Minibinder variants against a HAD family hydrolase

The target was a HAD family hydrolase from Nitrobacteraceae.

Target sequence: MPYKLAIFDFDGTLSDSFSWFLSVINSVADKHKFQRVERDRIDELRSVGAGELIRLLGVAKWRIPLIARDMRKMKAKQIDRISLFPGVDRMFCELKARDMTIAIVSSDSEDNVRHVLGDLDQHVAYFACGAGLFGKTAKFQRILELTGISVDDTISIGDEIRDIDAAREAGIDFGAVTWGYTSGAALEARAPNYLFSRIDEVIAALAVPGR

Starting binder sequence: MTLEEFALRVAKRLEGEPTPEEVEEYMDLLRVFYGGELTPENLDRVTEKSVDVFFHEAGMIFFAPLSPEPQ

This is the structural model for those sequences.
């Protein structure tokens, strides 16, 4: 089934910010008086949703916007420490060679996303970046409207299980990737349209001629 | 809704019964958080669902590597 539009999440899907996250999160925890993220807690913390995660770490809810602001500022200052996952450059080239439109959604700023992409940003037709007032479904809908591409010809690709509902609400297929931050088992349990363990699998599924 | 109404609903979820000063603080925080997205046109489209989205977006930004929301 040939897709004409691929909408990629950025962090955890195309970009690997885990090393950067670990380098800053505990100074943020100290400043905002929540529990440090120790290595032996990561599996527990990754097994729960954001609300429970906030409770487990002891995050005061009124600090959430302040924490988010601080993390954004730190990321922008340290953006050179963030790189793409291996193979993203080849994937973009292969998809572009098949006339696929590439779009990116991200809560990060377009400036940060473009900085990490470097010259690969020229392959991206549309960016729906920044903190959204209306969520990821609205970002998908905006990209669909701007491209004029049918929901039946569109796939969203991401590493977050919560985005499966956003893709379904927008009426588009969802391809979950397992190399990001969410475990393959957790992703599979949500029954995405595709489950990819390597970038080559994305290319094989999306760059198939004449489907 | 207005930015003040949006801020009031955010503050109520975080602190219960906010003072006018607390509402003003949250207006400033939302301005910083959303930046140029807080146009009058966009604010006209803000609803109670947008308050839920704010908490999801703010919480997910710093938990992305633990609970995958890009940022």
């Amino acid at each position: 089934m040939p897709y004409k539009l691929a909408i990629f999440d950025f962090d955890g899907t195309l970009s690997d910010s885990f090393s950067w996250f670990l380098s800053v999160i505990n100074s943020v925890a100290d400043k905002h008086k929540f529990q440090r993220v120790e290595r032996d807690r990561i599996d527990e913390l990754r097994s729960v949703g954001a609300g429970e995660l906030i409770r487990l770490l002891g995050v005061a809810k009124w600090r959430i916007p302040l924490i988010a602001r601080d993390m954004r500022k730190m990321k922008a200052k340290q953006i050179d420490r963030i790189s793409l996952f291996p193979g993203v450059d080849r994937m973009f080239c292969e998809l572009k060679a098949r006339d696929m439109t590439i779009a990116i959604v991200s809560s990060d700023s377009e400036d940060n996303v473009r900085h990490v992409l470097g010259d690969l940003d020229q392959h991206v037709a549309y960016f729906a970046c920044g903190a959204g007032l209306f969520g990821k479904t609205a970002k998908f809908q905006r990209i669909l409207e701007l491209t004029g591409i049918s929901v039946d010809d569109t796939i969203s690709i991401g590493d977050e299980i919560r985005d499966i509902d956003a893709a379904r609400e927008a009426g588009i297929d969802f391809g979950a990737v397992t190399w990001g931050y969410t475990s393959g088992a957790a992703l599979e349990a949500r029954a995405p349209n595709y489950l990819f363990s390597r970038i080559d699998e994305v290319i094989a599924a999306l760059a198939v001629p004449g489907r | 809704m207005t930015l003040e109404e949006f801020a009031l609903r955010v503050a109520k979820r975080l602190e219960g019964e906010p003072t006018p000063e607390e509402v003003e603080e949250y207006m400033d925080l939302l301005r910083v958080f959303y930046g140029g997205e807080l146009t009058p046109e966009n604010l006209d489209r803000v609803t109670e669902k947008s308050v839920d989205v704010f908490f999801h977006e703010a919480g997910m930004i710093f938990f992305a590597p633990l609970s995958p929301e890009p940022q």

All structures and binding effects described here were predicted by computation rather than measured in a laboratory.

The first trial, E57H+L66V, was predicted to weaken binding relative to the starting design, which remained the reference. Binder E57 had hydrogen bonded to target S107; in a shifted pose, histidine bonded to the backbone of target A131 instead. Binder L66 had rested against target F21 and L53, whereas valine only grazed target V48. Either loss could have been responsible.

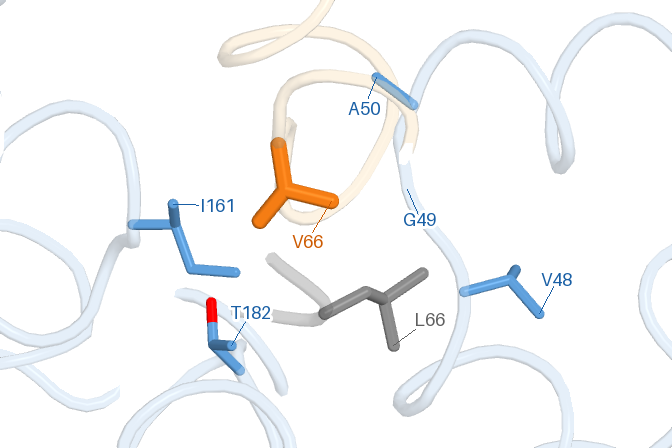
L66V near target V48, G49 and A50, with the old binder overlaid on the new pose (old side chain gray, new orange, target residues blue). Dashes in these pictures mark polar contacts in a single prediction; only those that persist from model to model count as bonds in the text.

P68K left predicted binding unchanged and was not kept. The proline, in the binder's tail, had no stable partner. As the pose moved, lysine lay against target R46 and formed backbone hydrogen bonds with target R46 and S183. Bringing its positive charge close to the arginine may have cancelled that benefit.

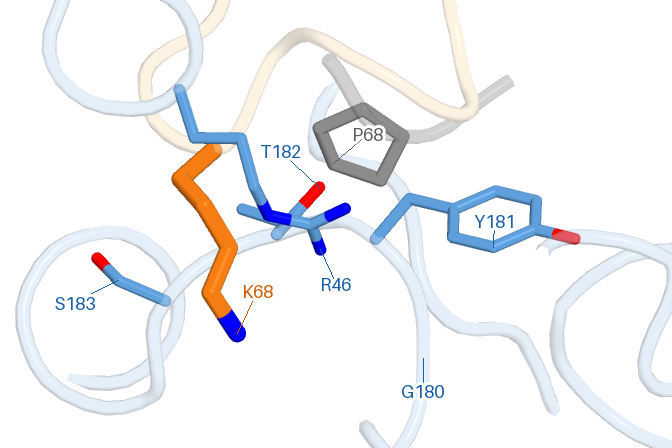
P68K near target R46 and S183, with the old binder overlaid on the new pose.

S50I also made no appreciable difference to predicted binding. In the binder's fourth helix, serine had skimmed target L133 and F134, and after a shift in pose isoleucine merely brushed target P65. The added hydrophobic surface apparently found little to bury itself against.

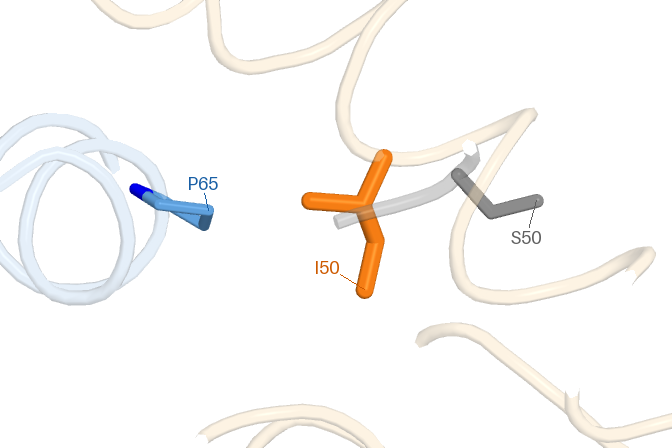
S50I beside target P65, with the old binder overlaid on the new pose.

The calculation was indifferent to R45K+I61A. In the binder's third helix, lysine leaned on target F134 as arginine had. Alanine gave up the isoleucine's packing against target A68 and R72, and the pose shifted. The contacts did not explain why that loss carried no net cost.

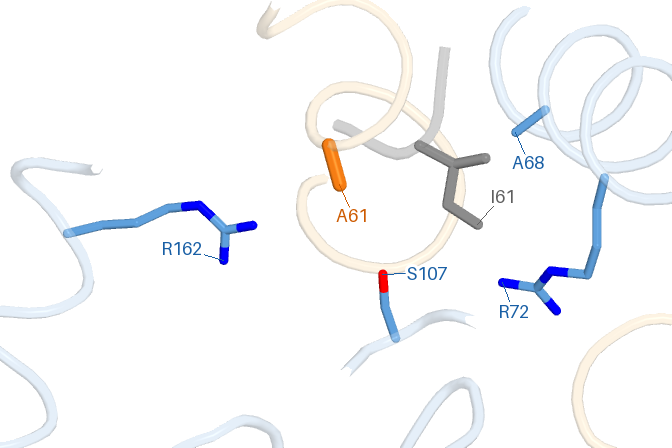
I61A among target A68, R72, S107 and R162.

Predicted binding was reduced by N42I+L66E. Binder N42 had touched target L133, and binder L66 had sat against target F21 and L53. The variant could not be placed reliably, so its contacts were unknown. A carboxylate would plausibly suit the leucine's nonpolar site poorly, although N42I may have contributed too.

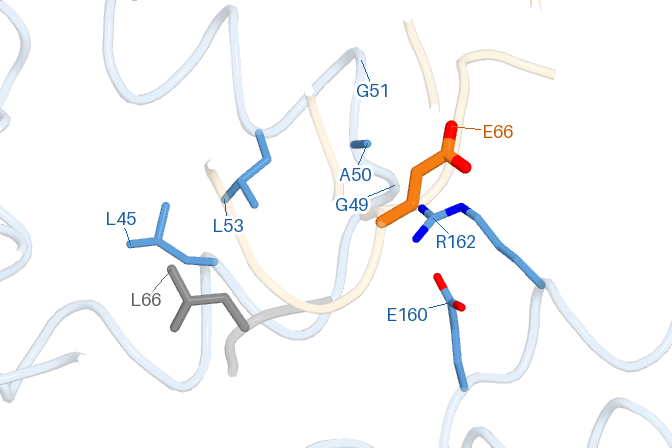
L66E near target L45, A50 and L53, with the variant overlaid on the earlier pose.

With L66I+E69W, predicted binding was essentially unchanged. In a shifted pose, isoleucine retained target F21 and exchanged target L53 for R46. Tryptophan also reached target R46, from a tail position that had lacked a lasting contact. The conservative edit at binder position 66 probably preserved enough hydrophobic packing, but the pair was not carried forward.

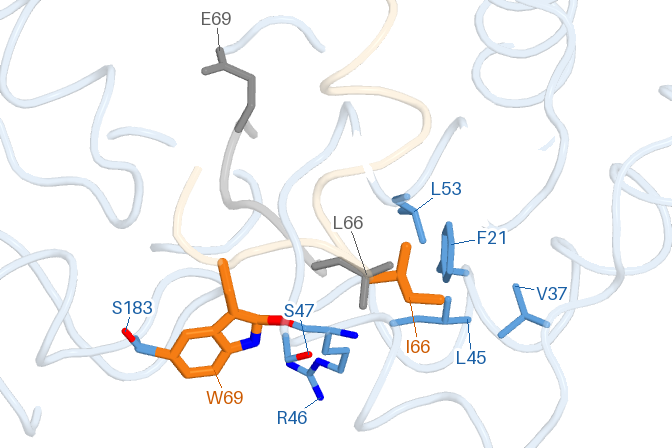
L66I+E69W near target F21, R46 and L53, with the old binder overlaid on the new pose.

E37R+A58K was predicted to impair binding severely. Binder E37, in a loop, had lain at the edge of target A131 and L133, while binder A58 had lightly touched target I64 and A68. No dependable pose emerged for the variant. Its added positive charge may have been repelled by a target surface rich in arginine and lysine, but neither edit could be singled out.

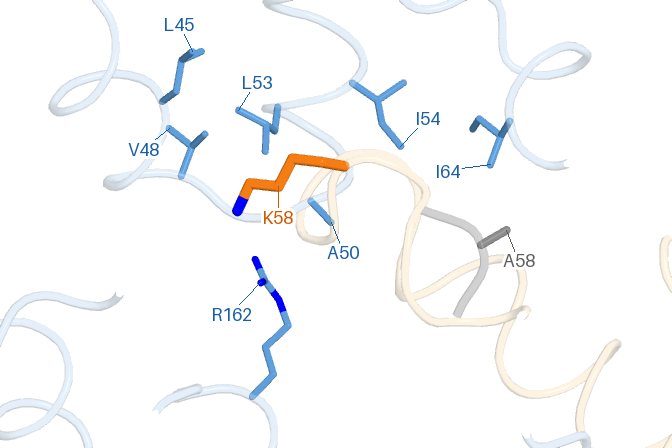
A58K near target L53, I54 and I64, with the variant overlaid on the earlier pose.

A58W alone was neutral in the calculation. Where alanine had scarcely reached target I64 and A68, tryptophan settled against target P65, and the altered pose brought binder E37 onto target G132 and L133. Bulk was thus tolerated here, suggesting that size alone had not been the previous trial's problem.

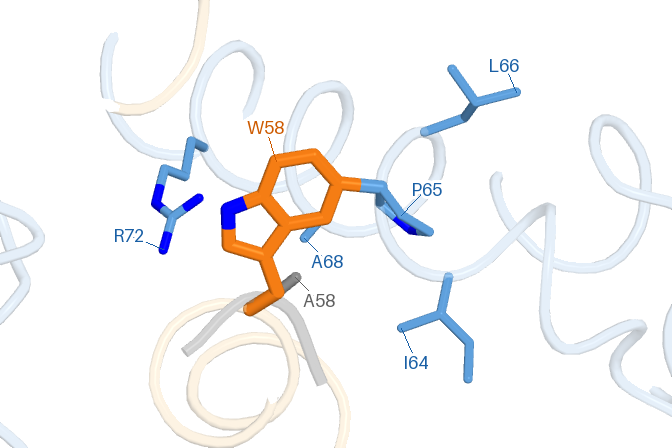
A58W beside target I64, P65 and A68.

F63K+E69H was disfavored by the calculation. Binder F63 had covered a hydrophobic patch formed by target L53, I54 and L57. In the new pose, lysine instead made salt bridges with target D159 and E160, while the tail histidine found target F85. The ion pairs, which carry a desolvation cost, probably failed to repay the lost aromatic packing.

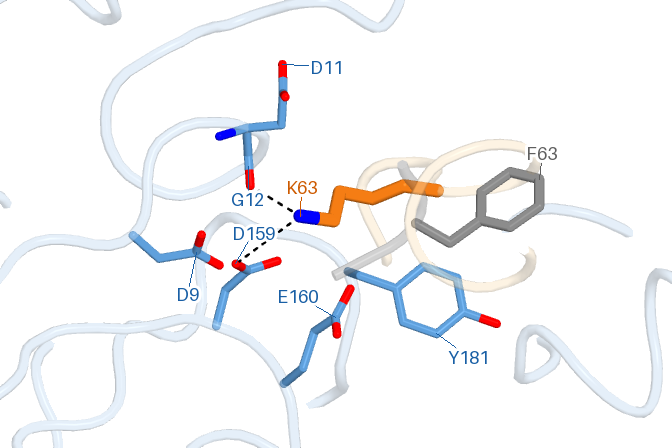
F63K near target D11, D159 and E160, with the old binder overlaid on the new pose.

V53N+G59W was predicted to strengthen binding greatly and became the reference. Valine had lain along target L133, F134 and G135; asparagine hydrogen bonded to target R162 and the backbone of target G132. Glycine had offered no consistent contact, whereas tryptophan reached from the fourth helix to target A50, I54 and I64. Both new side chains suited their surroundings, one polar and one hydrophobic, but the pose also moved and their contributions could not be separated.

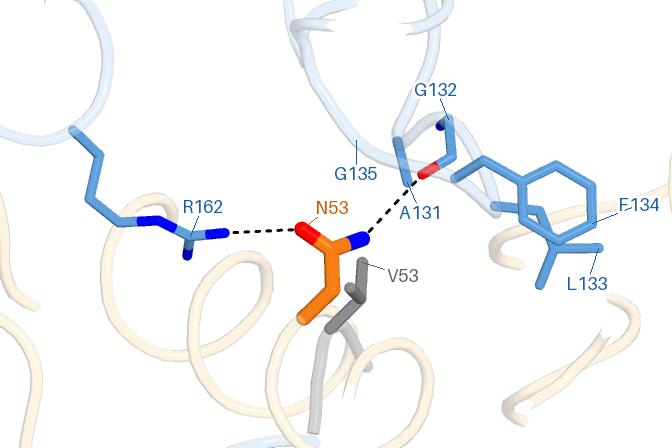
V53N beside target G132, L133, F134, G135 and R162.

Against this reference, E15G+P65L was predicted to diminish binding. Glycine removed the contact between the binder's E15 and target W62. Leucine kept the proline's contacts with target F18, F21 and Y181 and the backbone bond to target R46, and added target S17. The cost may have come from uncovering the target tryptophan, or from the backbone flexibility that both edits introduced.

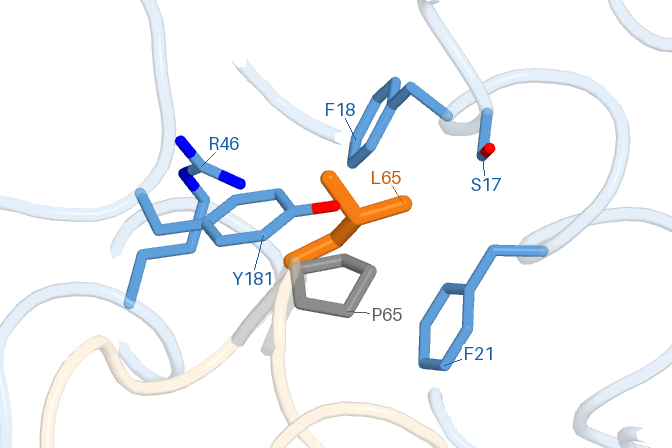
P65L among target S17, F18, F21, R46 and Y181.

The calculation also disfavored K49Y+P68Y. Binder K49 lost its salt bridge with target E169, and the replacing tyrosine only brushed target F134, G135 and R162. In the tail, the other tyrosine met target T182, S183 and A186 but lacked the proline's contact with target Y181. The broken ion pair was a plausible cause, though it was not tested alone.

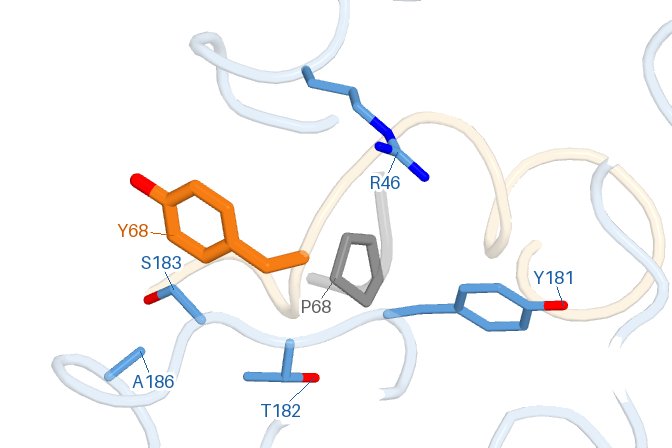
P68Y near target Y181, T182, S183 and A186.

W59Y was predicted to weaken binding. Tyrosine still touched target A50 and I54 but no longer reached target I64. Elsewhere, binder N53 lost its hydrogen bond to target R162, and binder F62 parted from target M71. This single edit suggested that the larger indole fitted the hydrophobic patch better and helped seat the rest of the helix.

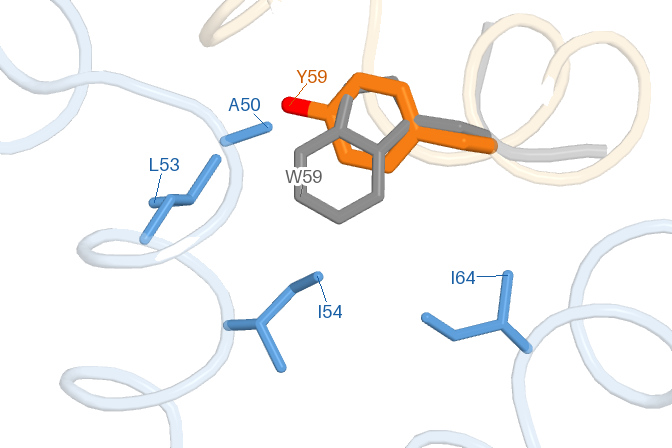
W59Y against target A50, L53, I54 and I64.

With Y34F+A64M, predicted binding was reduced. Phenylalanine preserved the tyrosine's packing against target A131, G132 and L133, while methionine kept the alanine's partner, target Y181, and added target D11. These local contacts offered no clear explanation. Losses farther away, including the hydrogen bond from binder Y26 to the backbone of target W62, may have mattered.

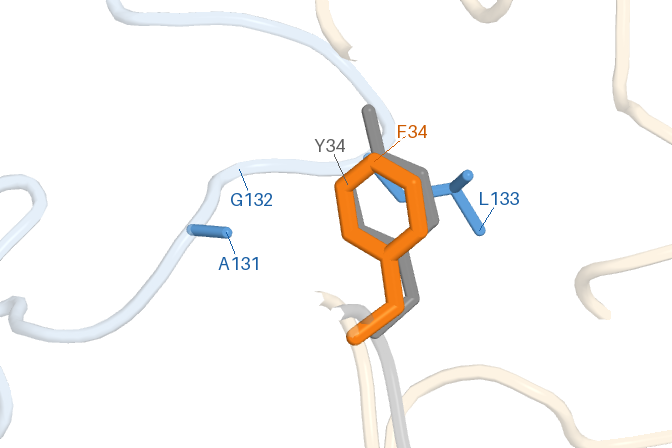
Y34F beside target A131, G132 and L133.

L29A was predicted to improve binding and was carried into the reference. Leucine, in the binder's second helix, had contacted target P65, L66 and R69; alanine retained only R69. However, binder E25 gained a salt bridge and a backbone hydrogen bond with that arginine, and binder Y26 met target L66. The smaller side chain probably let its neighbors settle more favorably, outweighing the packing lost here and elsewhere.

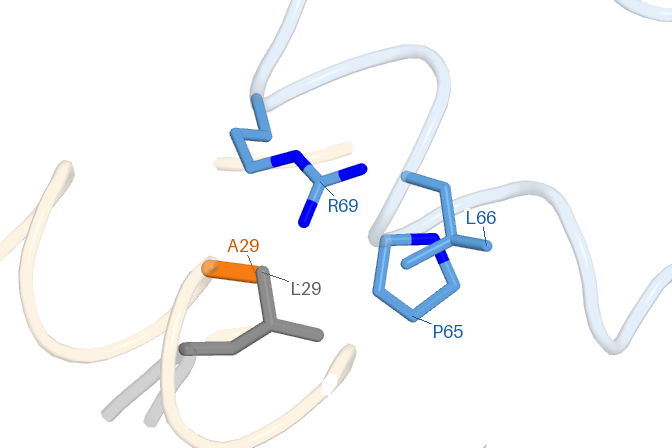
L29A facing target P65, L66 and R69.

Y34I+E57T was predicted to impair binding. Binder Y34 had spanned target A131, G132 and L133, but isoleucine reached only L133. Threonine touched target A131 in place of the glutamate's hydrogen bond to target S107. Both replacements were shorter and beta-branched, so reduced reach or less stable helices could have accounted for the result.

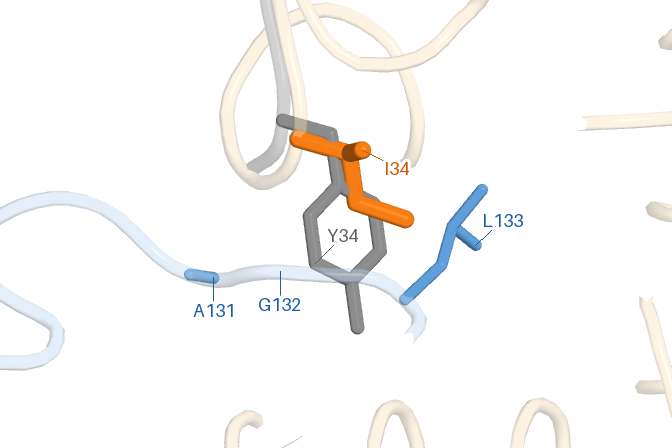
Y34I beside target A131, G132 and L133.

G16H+F55L was predicted to boost binding, and this variant became the reference. Histidine gave a previously unengaged binder loop position a contact with target W62. Leucine, like the phenylalanine before it, only grazed target P65, while binder W59 picked up contact with target I64. Packing of the histidine ring against the target tryptophan was the most direct explanation, although neither edit was tried alone.

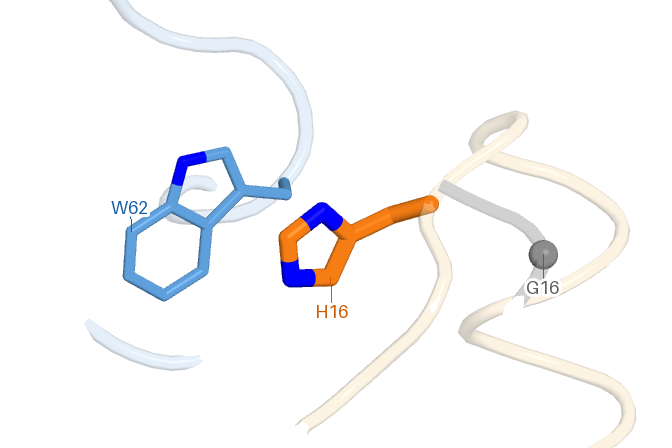
G16H beside target W62.

E25Q+S67N left predicted binding about the same and was not adopted. Glutamine stayed against target L66 but lost the salt bridge to target R69. In the tail, where serine had made only glancing contacts, asparagine rested on target A50 and hydrogen bonded to the backbone of target V48. The gain and loss may have balanced, or both may have been small.

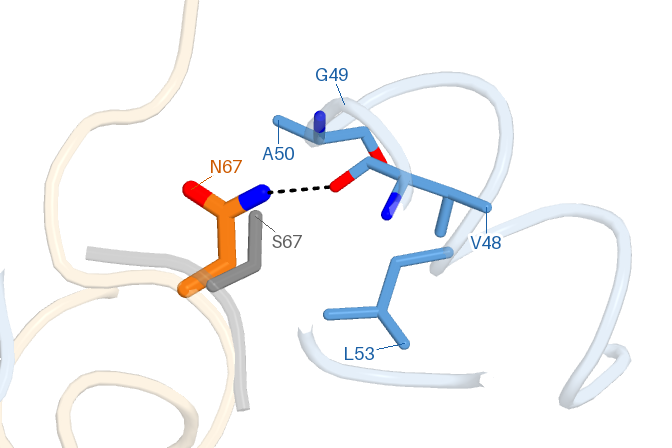
S67N near target V48, G49, A50 and L53.

The best design overall carried G16H+L29A+V53N+F55L+G59W. Its predicted binding was greatly improved over the start, and its interface was modelled with confidence.

Final binder sequence: MTLEEFALRVAKRLEHEPTPEEVEEYMDALRVFYGGELTPENLDRVTEKSVDNFLHEAWMIFFAPLSPEPQ

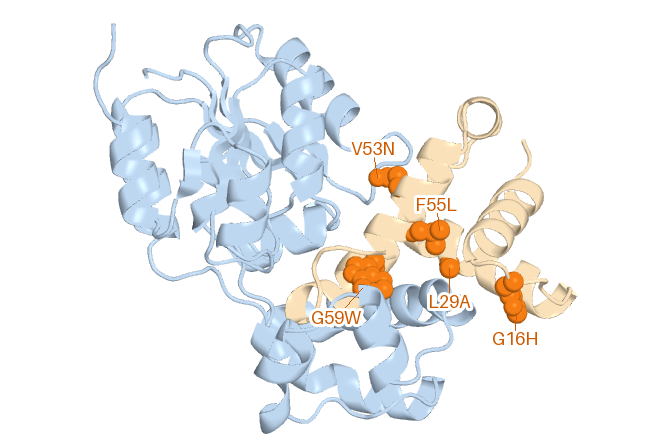
The final complex, with the target pale blue, the binder pale orange and the side chains that differ from the start as orange spheres.

Taken together, the predictions favored a binder whose fourth helix presented large hydrophobic side chains: W59 against target A50, I54 and I64, F63 against target L53 and L57, and L66 against target F21 and L53. Tryptophan was preferred to tyrosine at binder position 59, and isoleucine appeared acceptable at 66. Binder F62, never varied, lay among target I64, I67 and M71, while binder P65 met target F18, F21 and Y181.

Around that core, the favored designs paired binder N53 with the backbone of target G132, binder E57 with target S107, and acidic second-helix residues with target R69 and K73. They had a small side chain at binder position 29, tyrosine at 34 across target A131 to L133, and histidine at 16 against target W62. The calculation disfavored variants that put charge at binder positions 58, 63 or 66, or replaced binder Y34, K49 or E57, though each of those warnings came from paired edits.